# Tuning a nanobody against a Legionella phosphatase

The target is a protein tyrosine/serine phosphatase from Legionella.

Target sequence: MKTNNLGGIKVLFPGNTKSVYRSAYLAGSPMCIQSLSKAGIKTVINLYSGRRGYAEHLYPLESTIFKANGVPDYIRIDHYMVDSSHQSLDKFNRKITEIIKKIAMAKGNVLIHCYAGEHDTGVIFGVLNKCINHQSLKSIEEDTKCHMGFQSAYEKISYHHIMDIIRQFPCKLLE

Starting nanobody, numbered sequentially rather than by an antibody scheme: DVQLVESGGGLVQPGGSLRLSCAASESGIIGSIVAWYRQGPGEQRELVAVISYFGSTEYADSVKGRFTISRDNAKNMVYLLMSNLRPEDTAVYYCNRNKYAPWGQGTQVTVSS

The predicted pose of the binder on its target:
């Protein structure tokens, strides 16, 4: 079980290359937060939205810990859930686009996370790698599998769902 | 908050077929990942089949080759086509958006001579 589910890539935004890290929720891991601050993270983007009862309670605690460790900017994304059926595909793609634009415009290096760092976070990482870093879908598939379970029937379908979102995402939305 | 509603169950002879339907109870949305489960007499609820919004599927080993999960996103519906039914397929069948969401009433499938 990957407790923190940490990873990172360099994202080659035109004129603004920066490191983007991924994780699970980190309020219980202050040493991990300190290490991420030393890696130049100035912005956290929390992708939690909606279905877990702790989301509203977790934001104040986590943001306080990050600020105390030299990460001053904390952004909460509402109404983003990759498993959600309430959004048309177009509306969902626009939400992904908005998140990536926030990453590009954010101060310093960026950490993105959700609760487990698997599904919601995995889609954003996949789109960054596909559309900005021009990585192959095979490479993206391998990276996605490294950050989530792939044993049960449900886990396999979750993986395929995430990859289908990434495959269908129209990169032109990011220009 | 959206209740899923199962239908299409009934009594069928061994070797027969049934199609189960899963719908949102009102104007709600069925879900990007939907699964069928079943619970036989005295048994625990088990996963039968799962489908993503984009049509990827997985099945329990016990139903592979006999059951087909499908979806119609325009109609906001998910289906389970059960073919070559056996007495051990007798169960209450449930659809759900994830295993932690509230369960519906289910639909009874009985396979008997």

All the structures and binding outcomes here are computed, and none has been measured.

## Round 1: Ser52Asp

What Ser52Asp does to predicted binding is weaken it sharply. Ser52, in the nanobody's CDR2 loop, rests against the target's His161, and with aspartate there the model finds no reliable way to dock the nanobody. A larger, charged side chain may simply not fit this spot. The starting design remains the current lead.

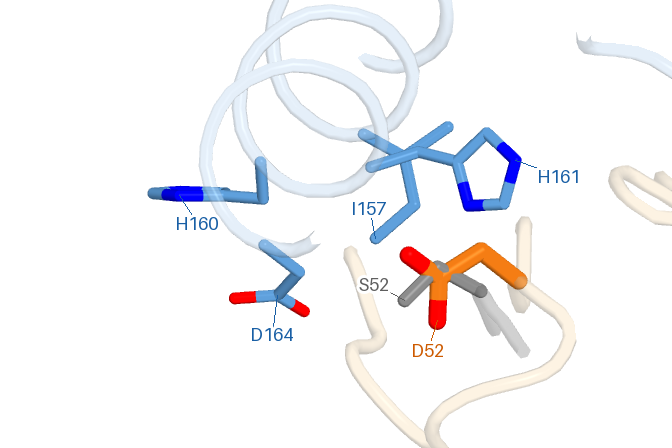
Ser52Asp, with the old side chain in gray, the new one in orange, and target residues Ile157, His160, His161 and Asp164 in blue. Throughout, dashed lines are the polar contacts of just the one model drawn; the text follows the consensus of the predictions, so the two can differ.

## Round 2: Glu58Leu

My guess from the modelling is that Glu58Leu weakens binding a great deal. At this CDR2 position, glutamate and leucine both lie against Ala153, Lys156 and Ile157 on a target helix, so the contacts don't explain the drop. One possibility is that a negative charge is useful near the target's Lys156.

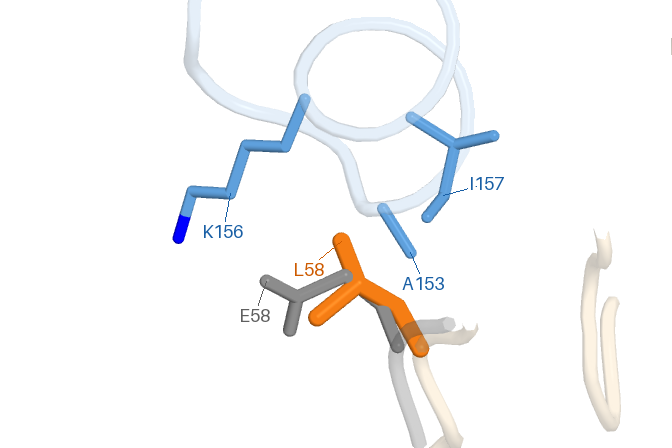
Glu58Leu beside target residues Ala153, Lys156 and Ile157.

## Round 3: Ile29Arg/Ile30Phe/Ile33Leu/Ser52Arg

Ile29Arg/Ile30Phe/Ile33Leu/Ser52Arg: a far worse binder, by prediction. In the current lead's CDR1, Ile29 and Ile30 only graze the target's Ser85, while Ile33 nestles against its Tyr154, Ile157, Ser158 and His161. The variant has no dependable docked structure. Putting a long arginine where Ser52 meets the target's His161 is a plausible culprit, but any of the four mutations could contribute.

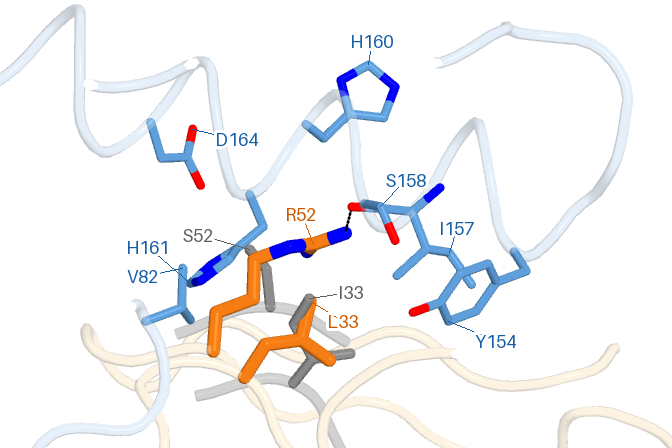
Ile33Leu and Ser52Arg, with target residues including Tyr154, Ile157 and His161.

## Round 4: Ser52Leu

For the Ser52Leu variant, we'd expect binding to be much weaker than the current lead's. Once again, replacing the serine next to the target's His161 leaves the model unsure where the nanobody sits. Hydrophobic leucine fails as charged aspartate does, which suggests that the shared problem is size.

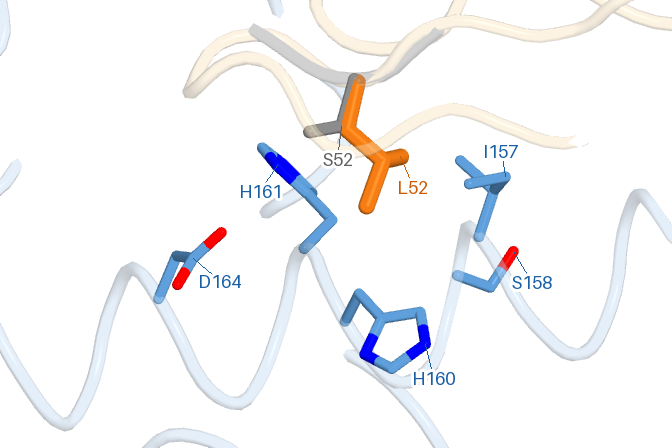
Ser52Leu laid onto the earlier design's pose, near target residues Ile157, His160 and His161.

## Round 5: Ile33Arg/Phe54Met/Thr57Val/Glu58Pro

Flag on Ile33Arg/Phe54Met/Thr57Val/Glu58Pro: a large predicted affinity loss. No convincing complex emerges, so only the old contacts offer clues. Arginine brings a charge to Ile33's largely hydrophobic seat, and methionine removes the Phe54 ring that lies against the target's Leu89, His161, Asp164, Ile165 and Gln168. Nanobody Thr57 only brushes the target's Ile157, while proline at 58 could distort the nanobody's strand. These effects can't be separated.

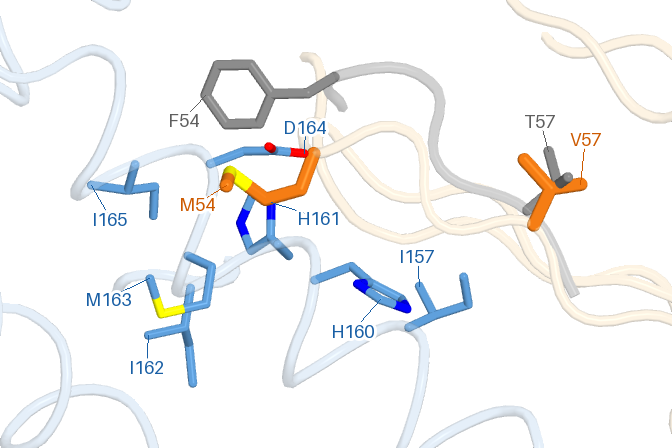
Phe54Met and Thr57Val laid onto the earlier design's pose, with target residues including Ile157, His161, Asp164 and Ile165.

## Round 6: Ile29His

What Ile29His does to modelled binding is strengthen it. This CDR1 residue trades a faint contact with the target's Ser85 for a faint one with its Gln87, and nanobody Ser32 gains packing against the target's His161. Histidine may suit the polar target loop, or it may help CDR1 settle differently, since its own contact seems too light to explain much. The variant becomes the current lead.

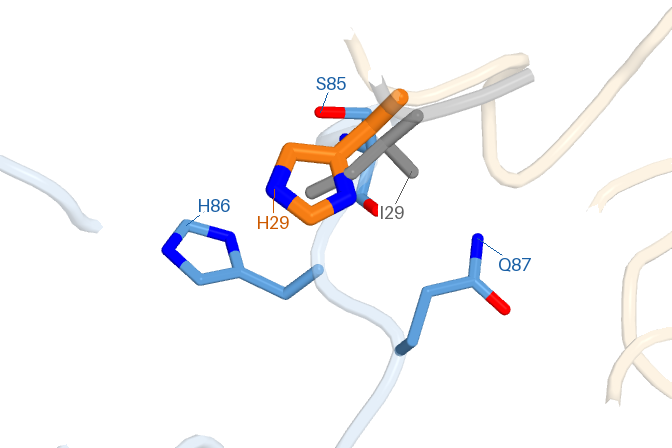
Ile29His near target residues Ser85, His86 and Gln87.

## Round 7: Ser56Arg

Going by the prediction, my guess is that Ser56Arg strengthens binding. Serine at this CDR2 position hardly reaches the target's Ile157, His160 and Asp164. Arginine is long enough to lie against His160 and Asp164, and it forms a salt bridge with the aspartate. It also approaches the target's positively charged Arg167, but the new interactions apparently outweigh any repulsion. Arg56 joins His29 in the current lead.

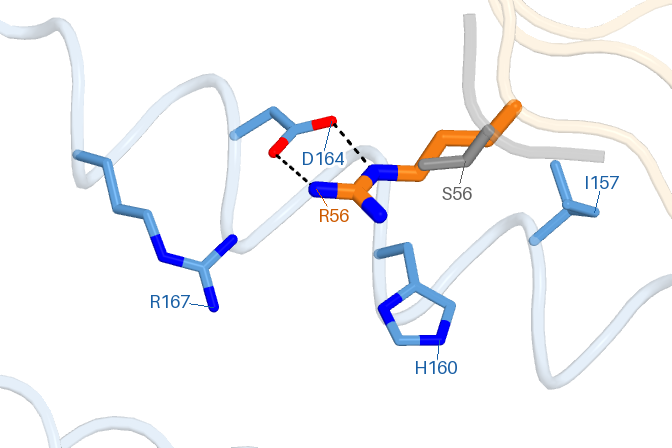
Ser56Arg with target residues Ile157, His160, Asp164 and Arg167.

## Round 8: Ile30Gln

Ile30Gln: no real change in predicted binding. In the current lead, Ile30 has no lasting contact with the target, and glutamine merely skims the target's His86. With CDR1 arranged this way, there seems to be little to gain or lose here. The mutation is not kept.

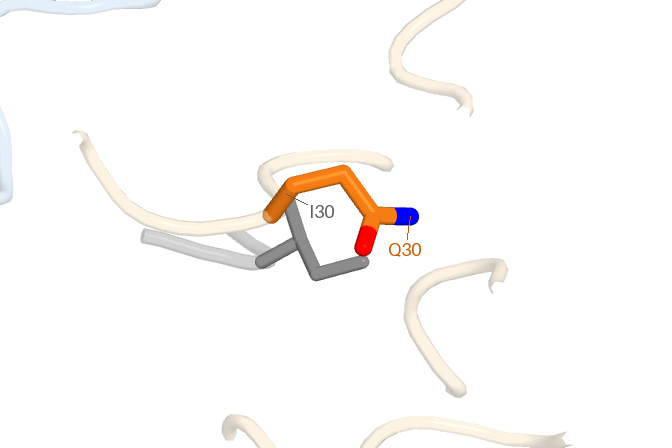
Ile30Gln, with no target residue close enough to be drawn.

## Round 9: Ile51Trp

For the Ile51Trp variant, we'd expect far weaker binding than the current lead's. Ile51 in CDR2 has only a glancing contact with the target's Ile157, and tryptophan makes no consistent contact at all. Elsewhere, nanobody Leu47 picks up the target's Ala153, while Ser32 loses the target's His161. This isoleucine usually points into a nanobody's own fold, so a bulky ring may deform the binding surface from behind.

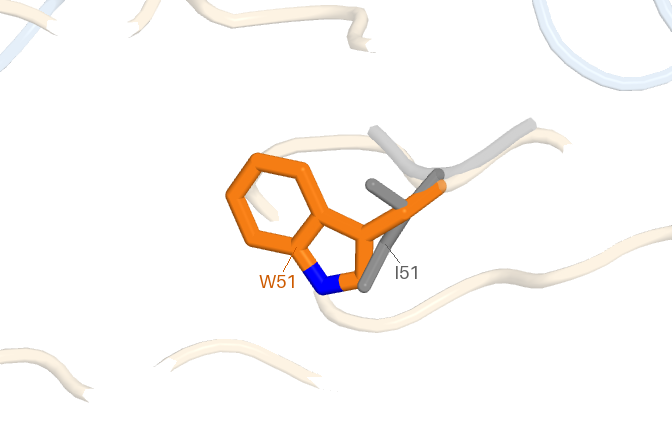
Ile51Trp, with no target residue near enough to show.

## Round 10: Ser32Tyr/Ile33Trp/Arg56Met/Tyr100Val

Flag on Ser32Tyr/Ile33Trp/Arg56Met/Tyr100Val: a steep loss in computed affinity. The model cannot place this variant with confidence. In the current lead, Ser32 hydrogen bonds to the target's Asp83 backbone and His86, and Ile33 sits against the target helix, so two big aromatics could crowd the interface. Methionine also cannot keep Arg56's salt bridge, whereas Tyr100 in CDR3 has only a marginal contact to lose, with the target's Arg51. No single mutation can be blamed.

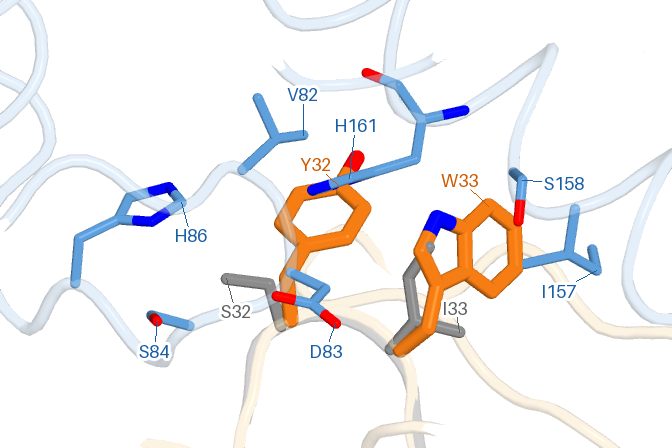
Ser32Tyr and Ile33Trp laid onto the earlier design's pose, with target residues including Asp83, His86, Ile157 and His161.

## Round 11: Tyr53Ser

What Tyr53Ser does to predicted binding is leave it about as is. The CDR2 tyrosine lightly touches the target's His86, Leu89 and His161, and serine keeps only the last of these. Nanobody Ser32 also stops packing against the target's Asp83 and His161, at no evident cost. The ring appears dispensable, but with nothing gained, the current lead keeps Tyr53.

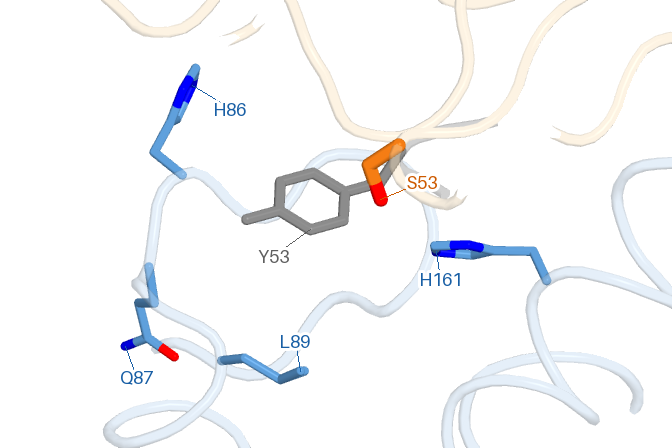
Tyr53Ser with target residues His86, Gln87, Leu89 and His161.

## Round 12: His29Leu/Ile30Gln/Gly31Leu/Lys99Ile

My reading of the model is that His29Leu/Ile30Gln/Gly31Leu/Lys99Ile strengthens binding. Where Gly31 scarcely met the target, Leu31 packs against its Asp83, Leu89 and Phe92, and the Leu31 backbone hydrogen bonds to the target's Ser84 backbone and His161. Gln30 now lies along the target's Ser85, His86 and Gln87 and hydrogen bonds to its Ser88 backbone.

There are trades, too. Leu29 gives up a hydrogen bond to the target's Gln87 that His29 makes in the current lead. Nanobody Ser32 shifts its backbone hydrogen bond from the target's Asp83 to Ser84 and loses its packing against Asp83 and His161. Position 99 in CDR3 has no stable target contact either way.

Leu31 reaching a hydrophobic patch is an attractive explanation, but it is not tested alone. Ile30Gln was neutral by itself, so its new contacts probably depend on the accompanying changes. All four mutations enter the current lead.

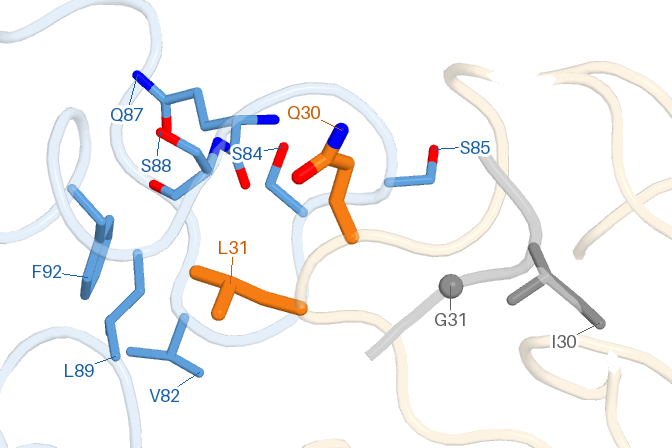
Gly31Leu and Ile30Gln, with the old binder laid onto the new pose and target residues including Ser84, Ser88, Leu89 and Phe92.

## Round 13: Leu29Gln

Leu29Gln: a worse binder, according to the model. Glutamine packs against the target's Ser85, which leucine only grazes, but its CDR1 neighbors rearrange. Gln30 loses its hold on the target's Ser85 and Ser88, and Leu31 comes away from the target's Asp83. New hydrogen bonds to the target backbone, from Gln30 to His86 and from Ser32 to Val82, apparently don't compensate. More contact at the mutated residue need not mean a better interface.

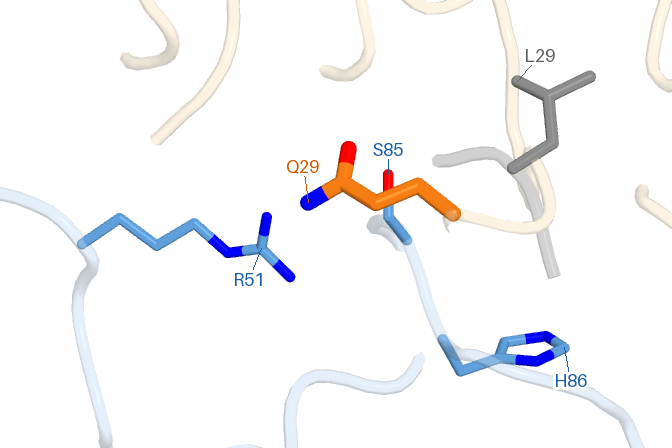
Leu29Gln, with the old binder laid onto the new pose and target residues Arg51, Ser85 and His86.

## Round 14: Leu31Gly/Tyr53Ser/Arg56Asn/Ile99Glu

For Leu31Gly/Tyr53Ser/Arg56Asn/Ile99Glu, we'd expect binding to fall far below the current lead's. Glycine gives up the packing against the target's Leu89 and Phe92, and neighboring Gln30 no longer lies along the target loop. Asn56 still meets the target's His160 but loses the salt bridge to Asp164, while Glu99 stays clear of the interface. Several hydrogen bonds appear, including one from Ser53 to the target's His161, but they seem a poor exchange for the combined losses.

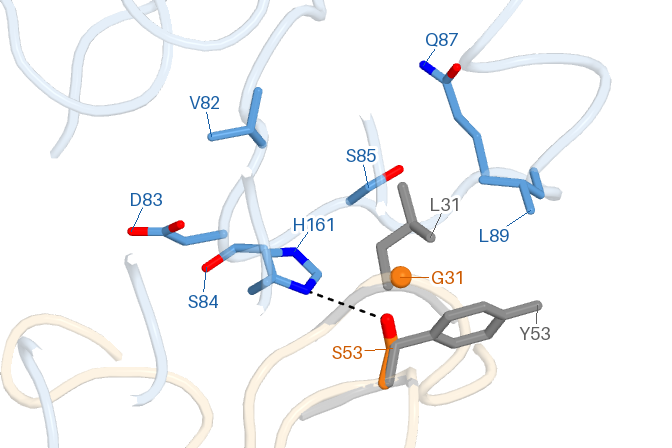
Leu31Gly and Tyr53Ser, with target residues including Asp83, Ser84, Leu89 and His161.

## Round 15: Gly28Leu

Flag on Gly28Leu: a predicted affinity loss. At the edge of the interface, glycine brushes the target's Ser85, and leucine adds only a light touch on His86. Further away, nanobody Ser32 loses its backbone hydrogen bond to the target's Ser84, and Phe54 loses contact with the target's Gln168. Glycine permits backbone angles that other residues resist, and CDR1 may need that freedom.

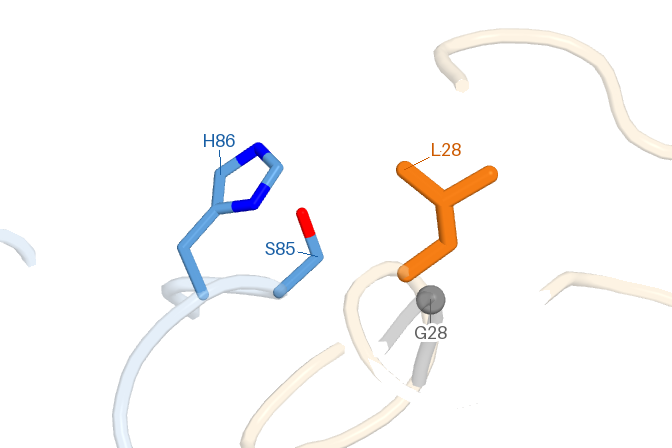
Gly28Leu near target residues Ser85 and His86.

## Round 16: Leu31Trp/Tyr53His/Thr57Ile/Asn98Lys

What Leu31Trp/Tyr53His/Thr57Ile/Asn98Lys does to computed binding is weaken it greatly. Trp31 still reaches the target's Phe92 and adds Val82, Ser85 and Ile165, but it no longer packs against Leu89. Nanobody positions 31 and 32 both lose their backbone hydrogen bonds to the target's Ser84, and Gln30 loses part of its packing. His53 and Ile57 remain peripheral, and Lys98 gains contact with the target's Met81. Tryptophan may push CDR1 out of register, though the other mutations could share the blame.

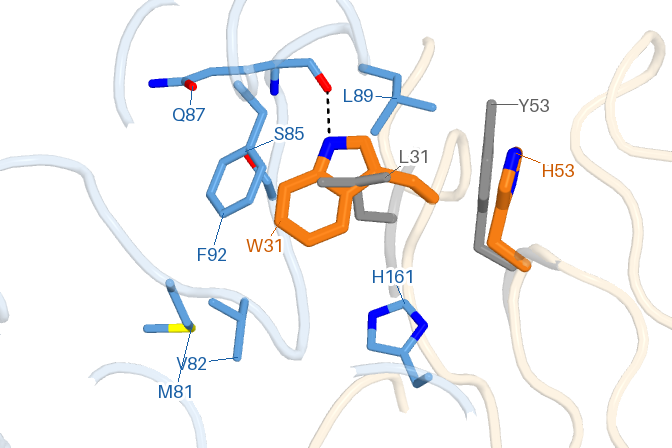
Leu31Trp and Tyr53His, with target residues including Val82, Leu89, Phe92 and His161.

## Round 17: Gln30Leu

My guess, based on the model, is that Gln30Leu weakens binding. Leucine still lies against the target loop, at His86, Gln87 and Ser88, but its side chain cannot make glutamine's hydrogen bond to the Ser88 backbone. Nanobody Leu31 and Ser32 also lose their backbone hydrogen bonds to the target's Ser84. The glutamine amide seems to help hold this whole stretch in place, and it stays.

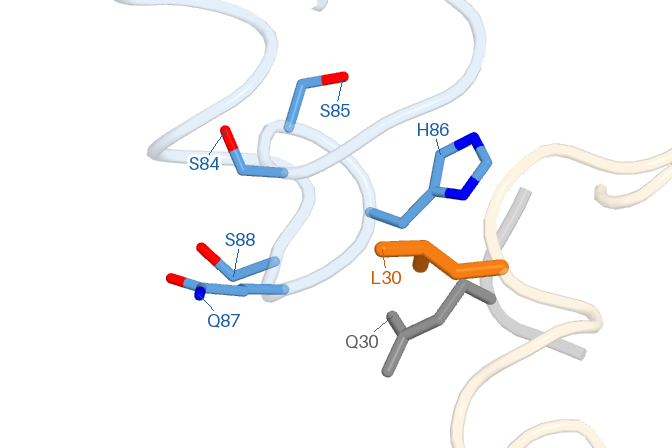
Gln30Leu alongside target residues Ser84 through Ser88.

## What this target wants from a binder

The best design overall comes from round 12 and is predicted to bind far better than the starting nanobody. It carries Ile29Leu/Ile30Gln/Gly31Leu/Ser56Arg/Lys99Ile.

Final sequence: DVQLVESGGGLVQPGGSLRLSCAASESGLQLSIVAWYRQGPGEQRELVAVISYFGRTEYADSVKGRFTISRDNAKNMVYLLMSNLRPEDTAVYYCNRNIYAPWGQGTQVTVSS

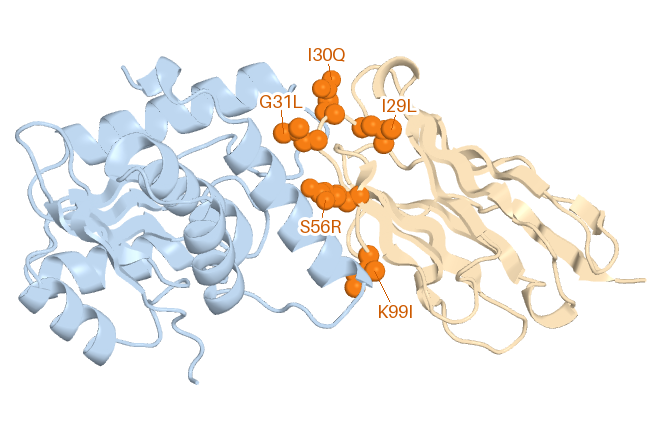
The final complex, with the target in pale blue, the nanobody in pale orange, and the side chains that differ from the start as orange spheres.

Along the target helix from Ala153 to Gln168, the predictions favor keeping the nanobody's hydrophobic Ile33, Val50 and Phe54, though none is tested alone. They also favor a small serine at 52, glutamate over leucine at 58, and a long, positive arginine at 56 to pair with the target's Asp164. In CDR3, Arg97 retains a backbone hydrogen bond to the target's Tyr154.

At the target loop from Asp83 to Ser88, the predictions favor a CDR1 with a hydrogen-bonding glutamine at 30, a medium-sized hydrophobic residue at 31 facing the target's Leu89 and Phe92, and the backbone of 31 and 32 paired with the target's Ser84.

They argue against enlarging nanobody positions 28, 51 or 52, against swapping Leu29 for glutamine and, less certainly, against large aromatics at 31 to 33. Several of these residues hardly contact the target, and probably matter because they position the ones that do.